Designing a minibinder against an actinomycete DMP19 domain protein

The target is a DNA mimic protein DMP19 C-terminal domain-containing protein from Actinomycetes: MWTGYSAFGEADRSGLPVGQQRLYAVLDLRQEVNSGGFDSYFRYWGGDTAEIALDALPGLLGDEWAGLLRDAMSLMGTPYPRASDDRAAMLDAGDFDDAFAALDDRLYRLEAVDDVDGRLTAHSY

The starting design is a 67-residue minibinder: SRKERKRDLLHATKQMLRAIIKKTQKILEKEYKKAGVDPELAEALTDDILGILFAMERAINRELQKL

Folding the sequences together gives this model.
């Protein structure tokens, strides 16, 4: 799981098996929100895979995770802006601090009550 | 601004930790190959170590967010 994630990082993943693309999109969510909150996730390249992560989360981590990401993505608008420059412009133009603080806390609580690394590693085979 | 400087600090810290993880992966892969470790075992050991380092990245950066 982690050796592949480290190797492909931010690189174009379109040539990887769909299961790996889905797993790595969920890892993008986890690493970016723990790094700088949903602000960082949406502002930078990690948010480019949010739609893939949203589709993958019910099967990988369940509906609570999917609902959390769906709520967060709704703040970026409909349709979800795929380009990080568009998301960064929205973040700079608005005030999302209180909404993201609440969403970040939801993610941190899900991380604390669940063996997320164990569950995702079990899917990486 | 202070908010912008904090965001820049978090981004820089993340990038530094990612660079350390990438260097660690290359070192582990090279040293296990040099020592003749079975390739499947070498990958499993490297994966476990990288998993710990990615968990440390999450923990360190989450503490920095509180500042």
């Amino acid at each position: 799981m982690w050796t592949g994630y480290s190797a492909f990082g931010e690189a174009d993943r379109s040539g990887l098996p769909v299961g790996q693309q889905r797993l790595y999109a969920v890892l993008d969510l986890r690493q970016e929100v723990n790094s700088g909150g949903f602000d960082s996730y949406f502002r930078y390249w990690g948010g480019d895979t949010a739609e893939i992560a949203l589709d993958a989360l019910p099967g990988l981590l369940g509906d609570e995770w999917a609902g959390l990401l769906r709520d967060a993505m709704s703040l970026m608008g409909t349709p979800y802006p795929r380009a990080s420059d568009d998301r960064a412009a929205m973040l700079d133009a608005g005030d999302f601090d209180d909404a993201f603080a609440a969403l970040d806390d939801r993610l941190y609580r899900l991380e604390a009550v669940d063996d997320v690394d164990g569950r995702l590693t079990a899917h990486s085979y | 601004s202070r908010k912008e400087r904090k965001r820049d600090l978090l981004h820089a810290t993340k990038q530094m930790l990612r660079a350390i993880i990438k260097k660690t992966q290359k070192i582990l892969e090279k040293e296990y190959k040099k020592a003749g470790v079975d390739p499947e075992l070498a990958e499993a050991l490297t994966d476990d170590i990288l998993g710990i380092l990615f968990a440390m990245e999450r923990a360190i950066n989450r503490e920095l967010q509180k500042l």

The binder meets the site with two helices. Along helix 2, its T46, D47 and L50 cover the target's N-terminus, F54, E57 and R58 gather around target Q31, and N61, R62 and Q65 reach the area around target S35 and Y108. Helix 1 adds salt bridges from K3 and K14 to target D97 and E32, along with hydrogen bonds from Q25 to target T3 and S6.

All structures and changes in binding described here are computed, not measured. Each round makes one or more replacements in the parent, the best binder so far, and is judged against it.

Round 1 tries R58L on helix 2, and the call is that predicted binding is sharply down. In the parent, R58 forms a salt bridge with target D117, hydrogen bonds to target Q31 and lies against target Q31 and N34. Leucine can supply neither polar interaction, which may explain the loss, although the variant cannot be placed reliably on the target.

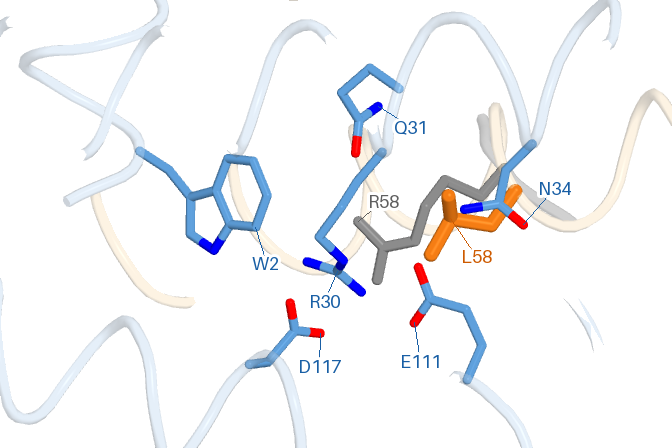
R58L with target W2, R30, Q31, N34, E111 and D117, showing the old side chain in gray, the new one in orange and target residues in blue. These views use one predicted model apiece and draw its polar contacts as dashes; the description keeps to bonds found in a majority of the models.

When R18M on helix 1 is modeled in round 2, the complex is destabilized. The arginine only grazes target Y5, Q31 and W45, and the methionine variant has no dependable bound arrangement. Such light contacts do not readily explain the cost.

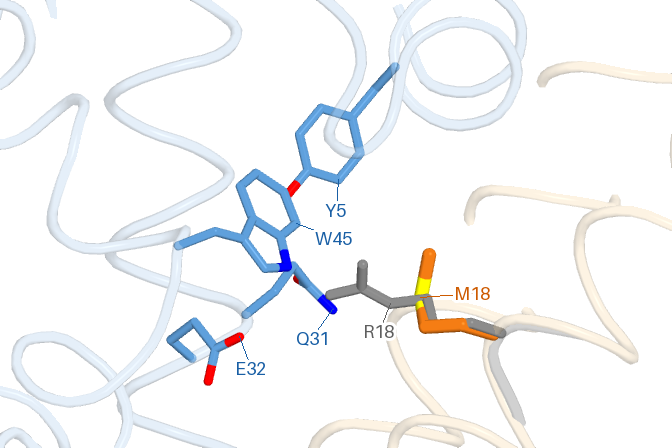
R18M beside target Y5, Q31, E32 and W45.

Round 3 brings T24V+A44R, one replacement on each helix, and predicted affinity is higher than the parent's. Neither position holds a lasting contact with the target before or after, and binder Q65 loses its packing against target G36. The benefit may arise within the binder's own fold, and it cannot be assigned to either replacement alone. Both are carried forward.

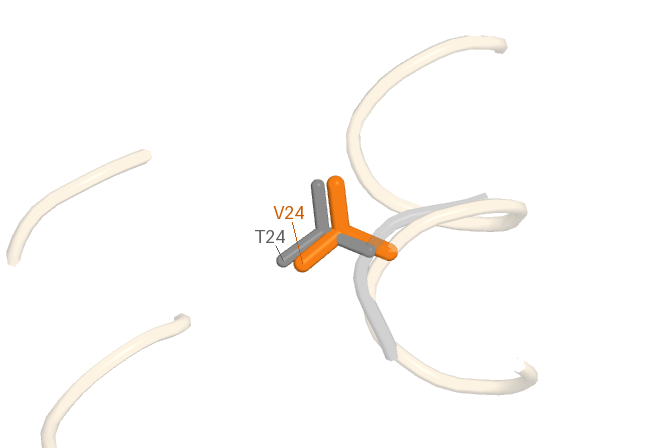
T24V, with no target residue near enough to draw.

In round 4, the computed verdict on F54Y is greatly reduced binding. F54, in the middle of helix 2, nestles among target W2, Y5, S6 and Q31. Tyrosine adds just a hydroxyl, yet no convincing complex emerges. The pocket probably lacks either the room or a hydrogen-bond partner for that oxygen.

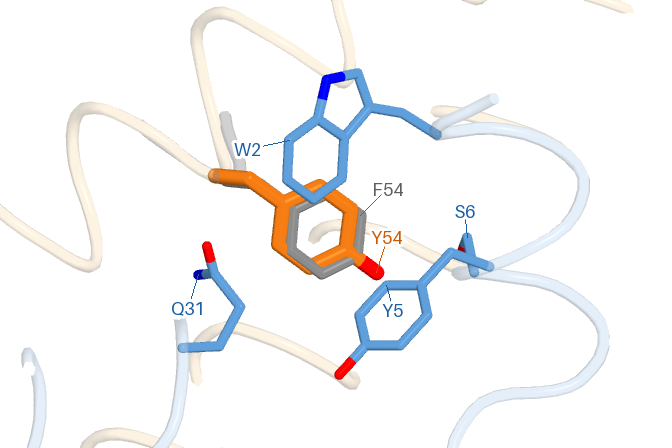
F54Y among target W2, Y5, S6 and Q31.

The affinity of round 5's E57R variant is estimated to be far below the parent's. The helix 2 glutamate hydrogen bonds to target Q31, whereas with arginine the binder's placement becomes uncertain. A longer, positive side chain may fit poorly here, next to binder R58.

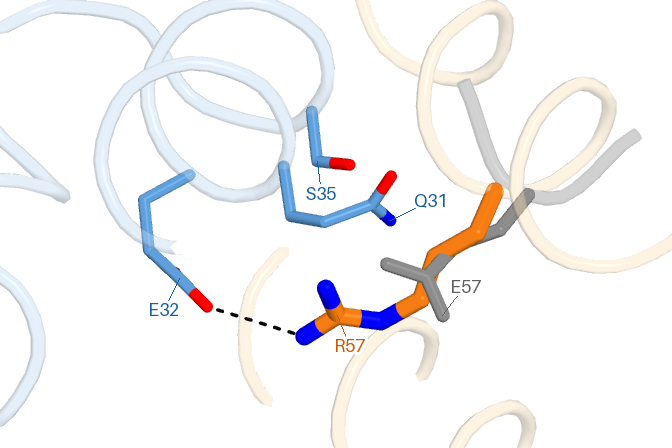
E57R near target Q31, E32 and S35.

For K22L on helix 1, in round 6, the prediction is that binding is down. Lysine and leucine both merely brush target S6, and binder Q25 even gains packing against target T3. The contacts leave this loss unexplained.

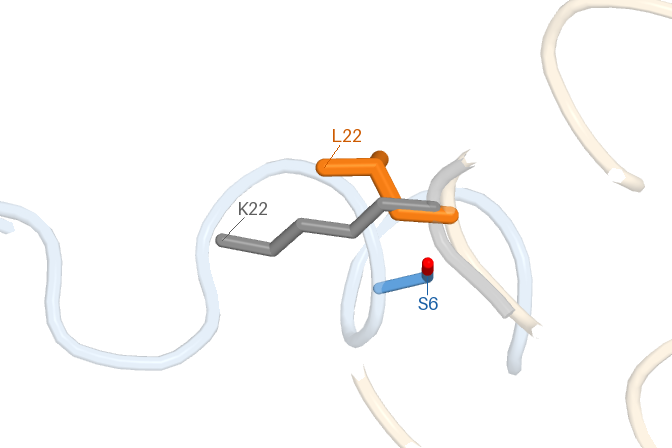
K22L beside target S6.

Modeling R58Q in round 7 leaves the complex strongly destabilized. Glutamine could in principle replace arginine's hydrogen bond to target Q31, but it is shorter and has no charge to offer target D117. As with leucine, no trustworthy binding geometry is found, suggesting that polarity alone is not enough.

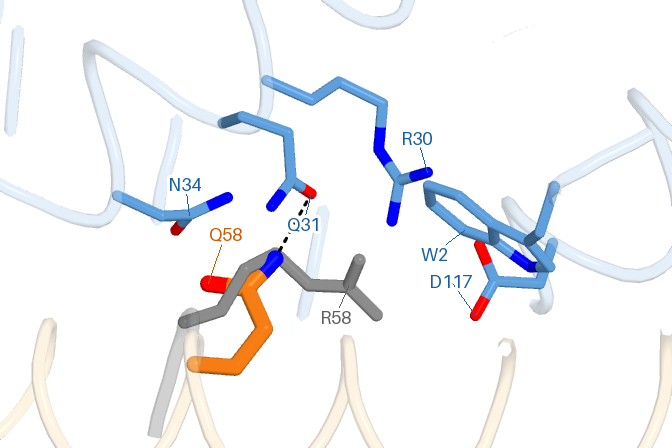
R58Q with target W2, R30, Q31, N34 and D117.

Round 8 makes N61Q on helix 2, and modeled affinity seems about the same as the parent's. Either amide rests against target S35. Elsewhere, binder R18 and Q25 gain contacts with target Y5 and T3, while binder K14 and R62 lose some packing. These shifts may offset one another, and the parent stays.

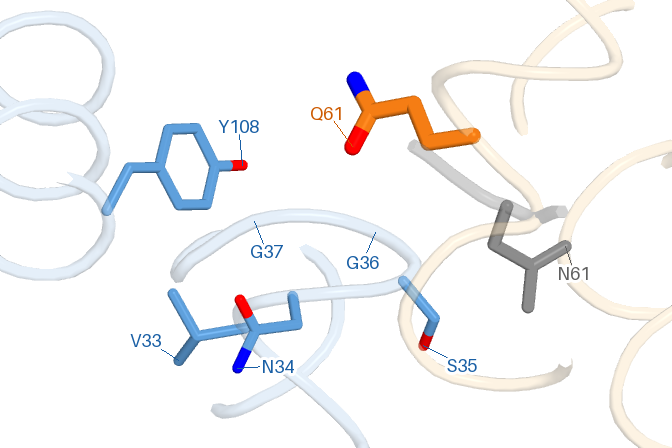
N61Q near target V33 through G37 and Y108.

The computed verdict on K23E, in round 9, is improved binding. This helix 1 position makes no persistent target contact with either side chain. Reversing a charge in a lysine-rich stretch might ease repulsion within the binder, but the interface itself offers no explanation. K23E joins the parent.

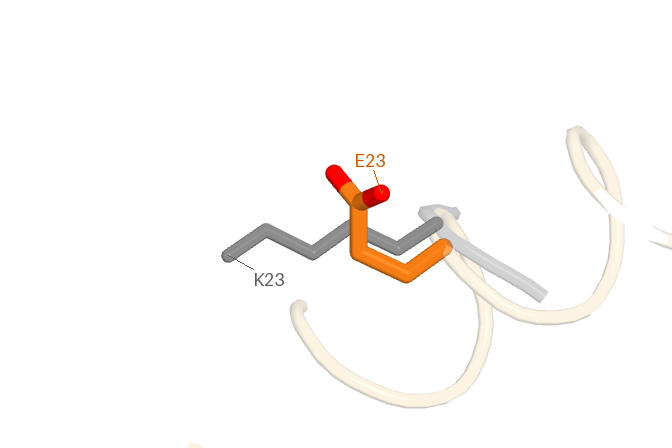
K23E, with no target residue within drawing range.

With E43Q in round 10, affinity is estimated to be lower than the parent's. Both side chains, early in helix 2, only skim target T3. Their shapes are nearly identical, so the lost negative charge is the likely cause, though no change in contacts confirms it.

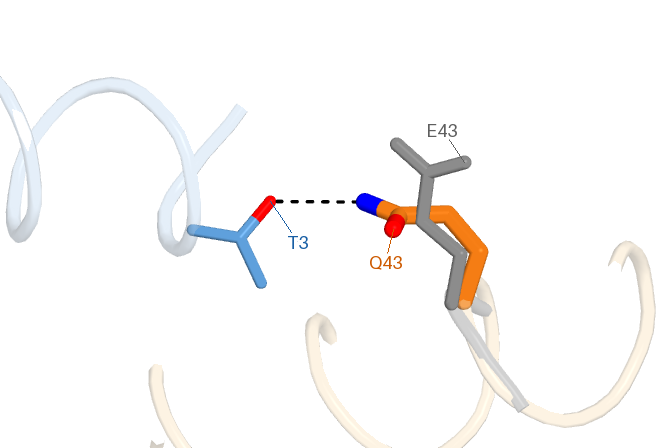
E43Q beside target T3.

Round 11 tests R62Y, and predicted binding goes down. Late in helix 2, the parent's arginine hydrogen bonds to target N34 and leans on target N34 and Y108. Tyrosine holds none of these contacts, and binder N61 and Q65 lose hydrogen bonds to target S35 and the N34 backbone. A rigid ring apparently cannot follow the surface as the flexible arginine does.

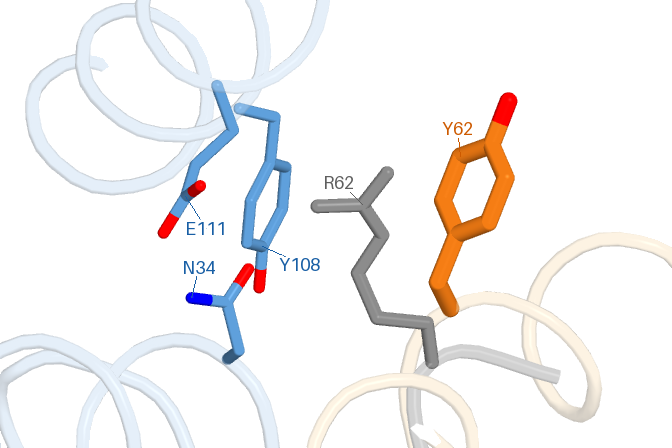
R62Y near target N34, Y108 and E111.

When E57S is modeled in round 12, the stability of the complex is essentially unaffected. Serine gives up the hydrogen bond to target Q31, and the backbone hydrogen bond from binder F54 to that residue goes too. Those bonds thus look dispensable, which suggests that E57R suffers more from what arginine adds than from what glutamate leaves behind. The parent keeps E57.

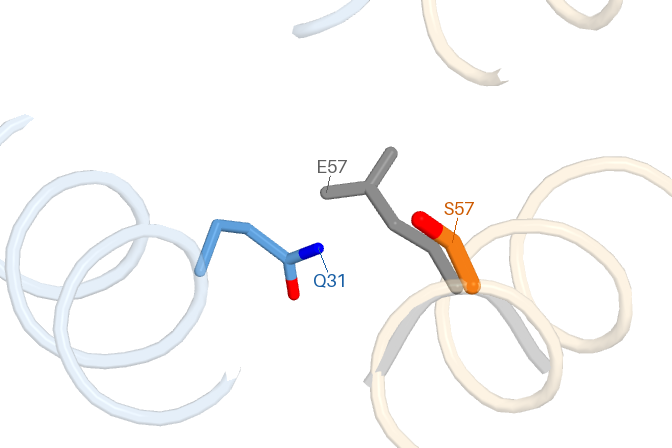
E57S beside target Q31.

In round 13, the R58M variant's predicted affinity is lower than the parent's. Methionine still lies against target Q31 and N34, but lacks the hydrogen bond to the former and the salt bridge with target D117. Its long, unbranched chain may imitate arginine's stem, which would explain a milder loss than with leucine or glutamine, although the parents differ.

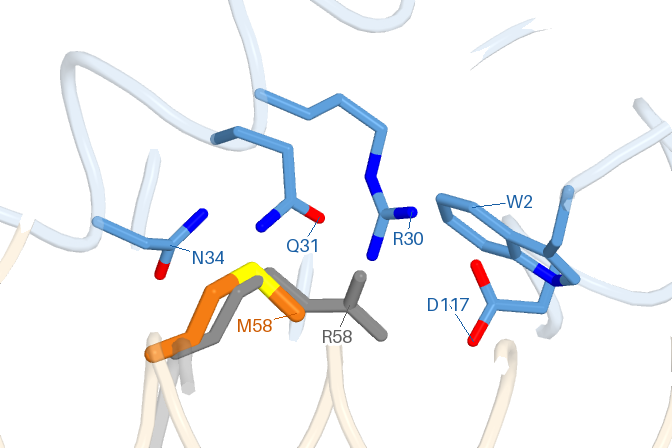
R58M with target W2, R30, Q31, N34 and D117.

For D47Y in round 14, the modeled verdict is much weaker binding. From helix 2, D47 hydrogen bonds to the backbone of target M1, W2 and T3. A small carboxylate suits the exposed backbone NH groups where a helix begins. Bulky tyrosine presumably cannot cap them in the same way, and the variant has no well-defined position on the target.

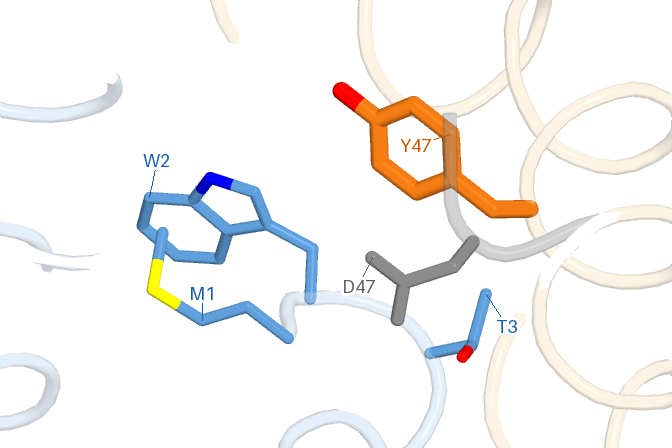
D47Y at target M1, W2 and T3.

Round 15's E63A variant is estimated to have higher affinity than the parent. Neither side chain engages the target steadily, but alanine favors helices and may firm up the end of helix 2. Binder R18 also gains a hydrogen bond and packing with target Y5, though the same contacts appear in round 8 without a net benefit. E63A is carried forward.

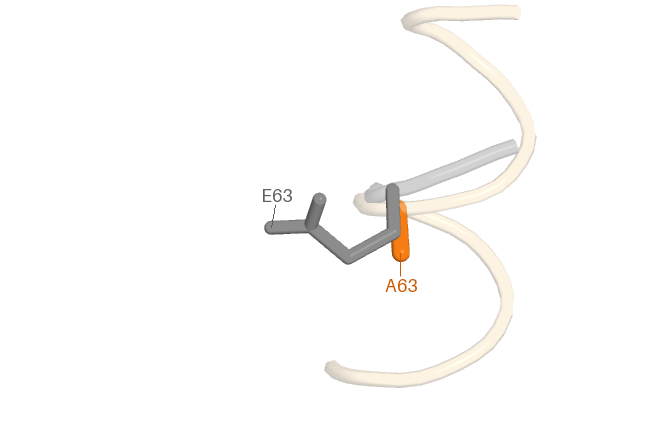
E63A, with no target residue close enough to show.

Round 16 combines L10N+E57L, and the call is a steep fall in predicted binding. On helix 1, L10 grazes target S35 and G36, while asparagine grazes only the first. Leucine at 57 loses the hydrogen bond to target Q31, and binder F54 and K22 lose hydrogen bonds to target Q31 and S6, despite new contacts elsewhere. Since serine is tolerated at 57, a bulky nonpolar group in polar surroundings may be the trouble, but L10N could equally be responsible.

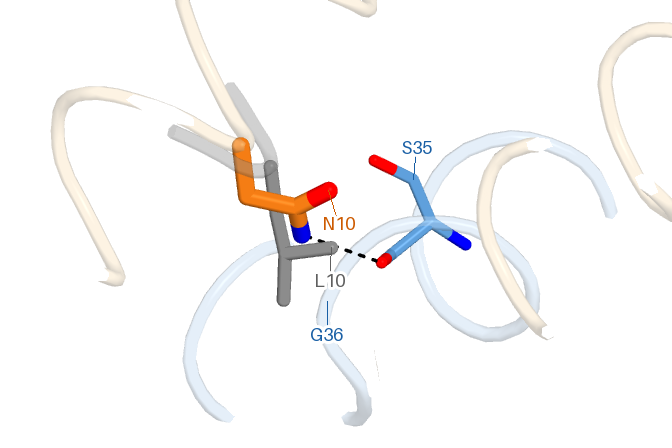
L10N near target S35 and G36.

Modeled in round 17, N61D destabilizes the complex severely. Asparagine sits against target S35, whereas aspartate hardly reaches it, and neighboring binder R62 loses its packing against target N34. The two side chains are similar in size, so the cost probably comes from pressing a negative charge against this surface.

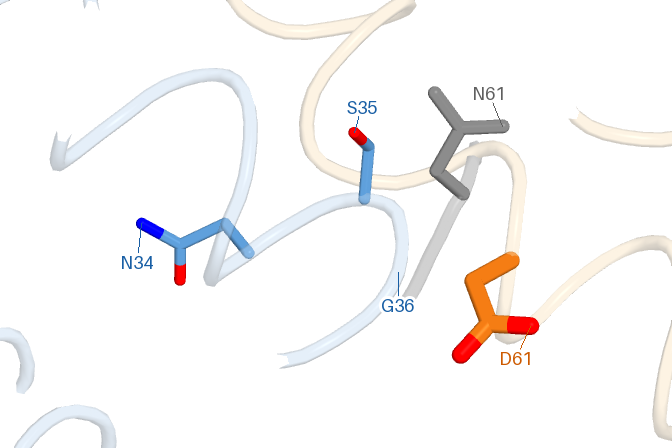
N61D near target N34, S35 and G36.

With L10E in round 18, predicted affinity appears level with the parent's. Glutamate, like leucine, makes only glancing contact with target S35 and G36, while binder R62 gains a backbone-to-backbone hydrogen bond with target N34. Position 10 evidently need not be hydrophobic. That points toward E57L in round 16, without clearing asparagine. L10 is retained.

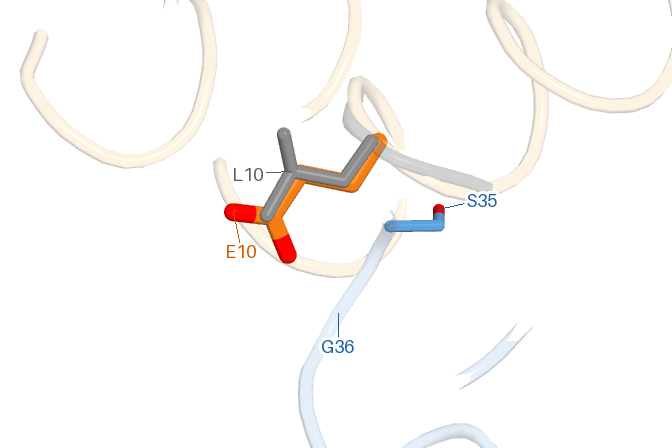
L10E near target S35 and G36.

In round 19, the computed verdict on N61M is stronger binding. Methionine rests on target S35 as asparagine does, and the only other contact change is that binder K14 loses packing against target E32. A flexible, nonpolar chain may be cheaper to bury here, a reading that fits the tolerated glutamine and the costly aspartate. N61M is kept.

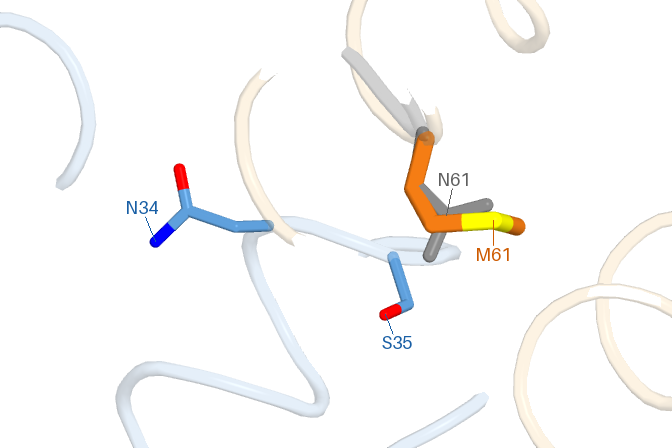
N61M beside target N34 and S35.

The best design overall carries K23E+T24V+A44R+N61M+E63A and is predicted to bind far better than the start, with a confidently modeled interface: SRKERKRDLLHATKQMLRAIIKEVQKILEKEYKKAGVDPELAERLTDDILGILFAMERAIMRALQKL

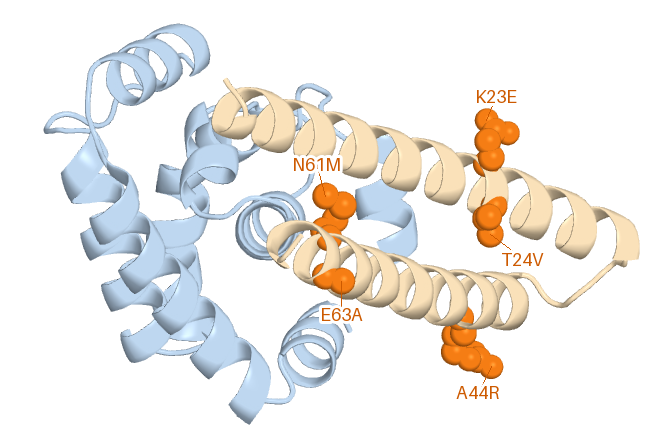
The whole final complex, with the target pale blue, the binder pale orange and side chains that differ from the start as orange spheres.

For this target, the predictions favor an interface carried by binder helix 2. They favor a small acidic residue at 47 to cap the target's N-terminal backbone, phenylalanine at 54 among target W2, Y5, S6 and Q31, and arginines at 58 and 62 to reach target D117 and the N34 and Y108 surface, respectively. Position 61 does best uncharged, with methionine ahead of either amide. Binder R18, K22 and E43 are also worth keeping: their contacts look slight when they are tested, but in the final model they engage target Q31, S6 and T3.

The predictions disfavor tyrosine at 47, 54 or 62, neutral residues at 58, aspartate at 61, and arginine or possibly leucine at 57, where glutamate or a small serine serves. With the central contacts preserved, they also reward some replacements away from the interface, perhaps because these support the helices that present those side chains.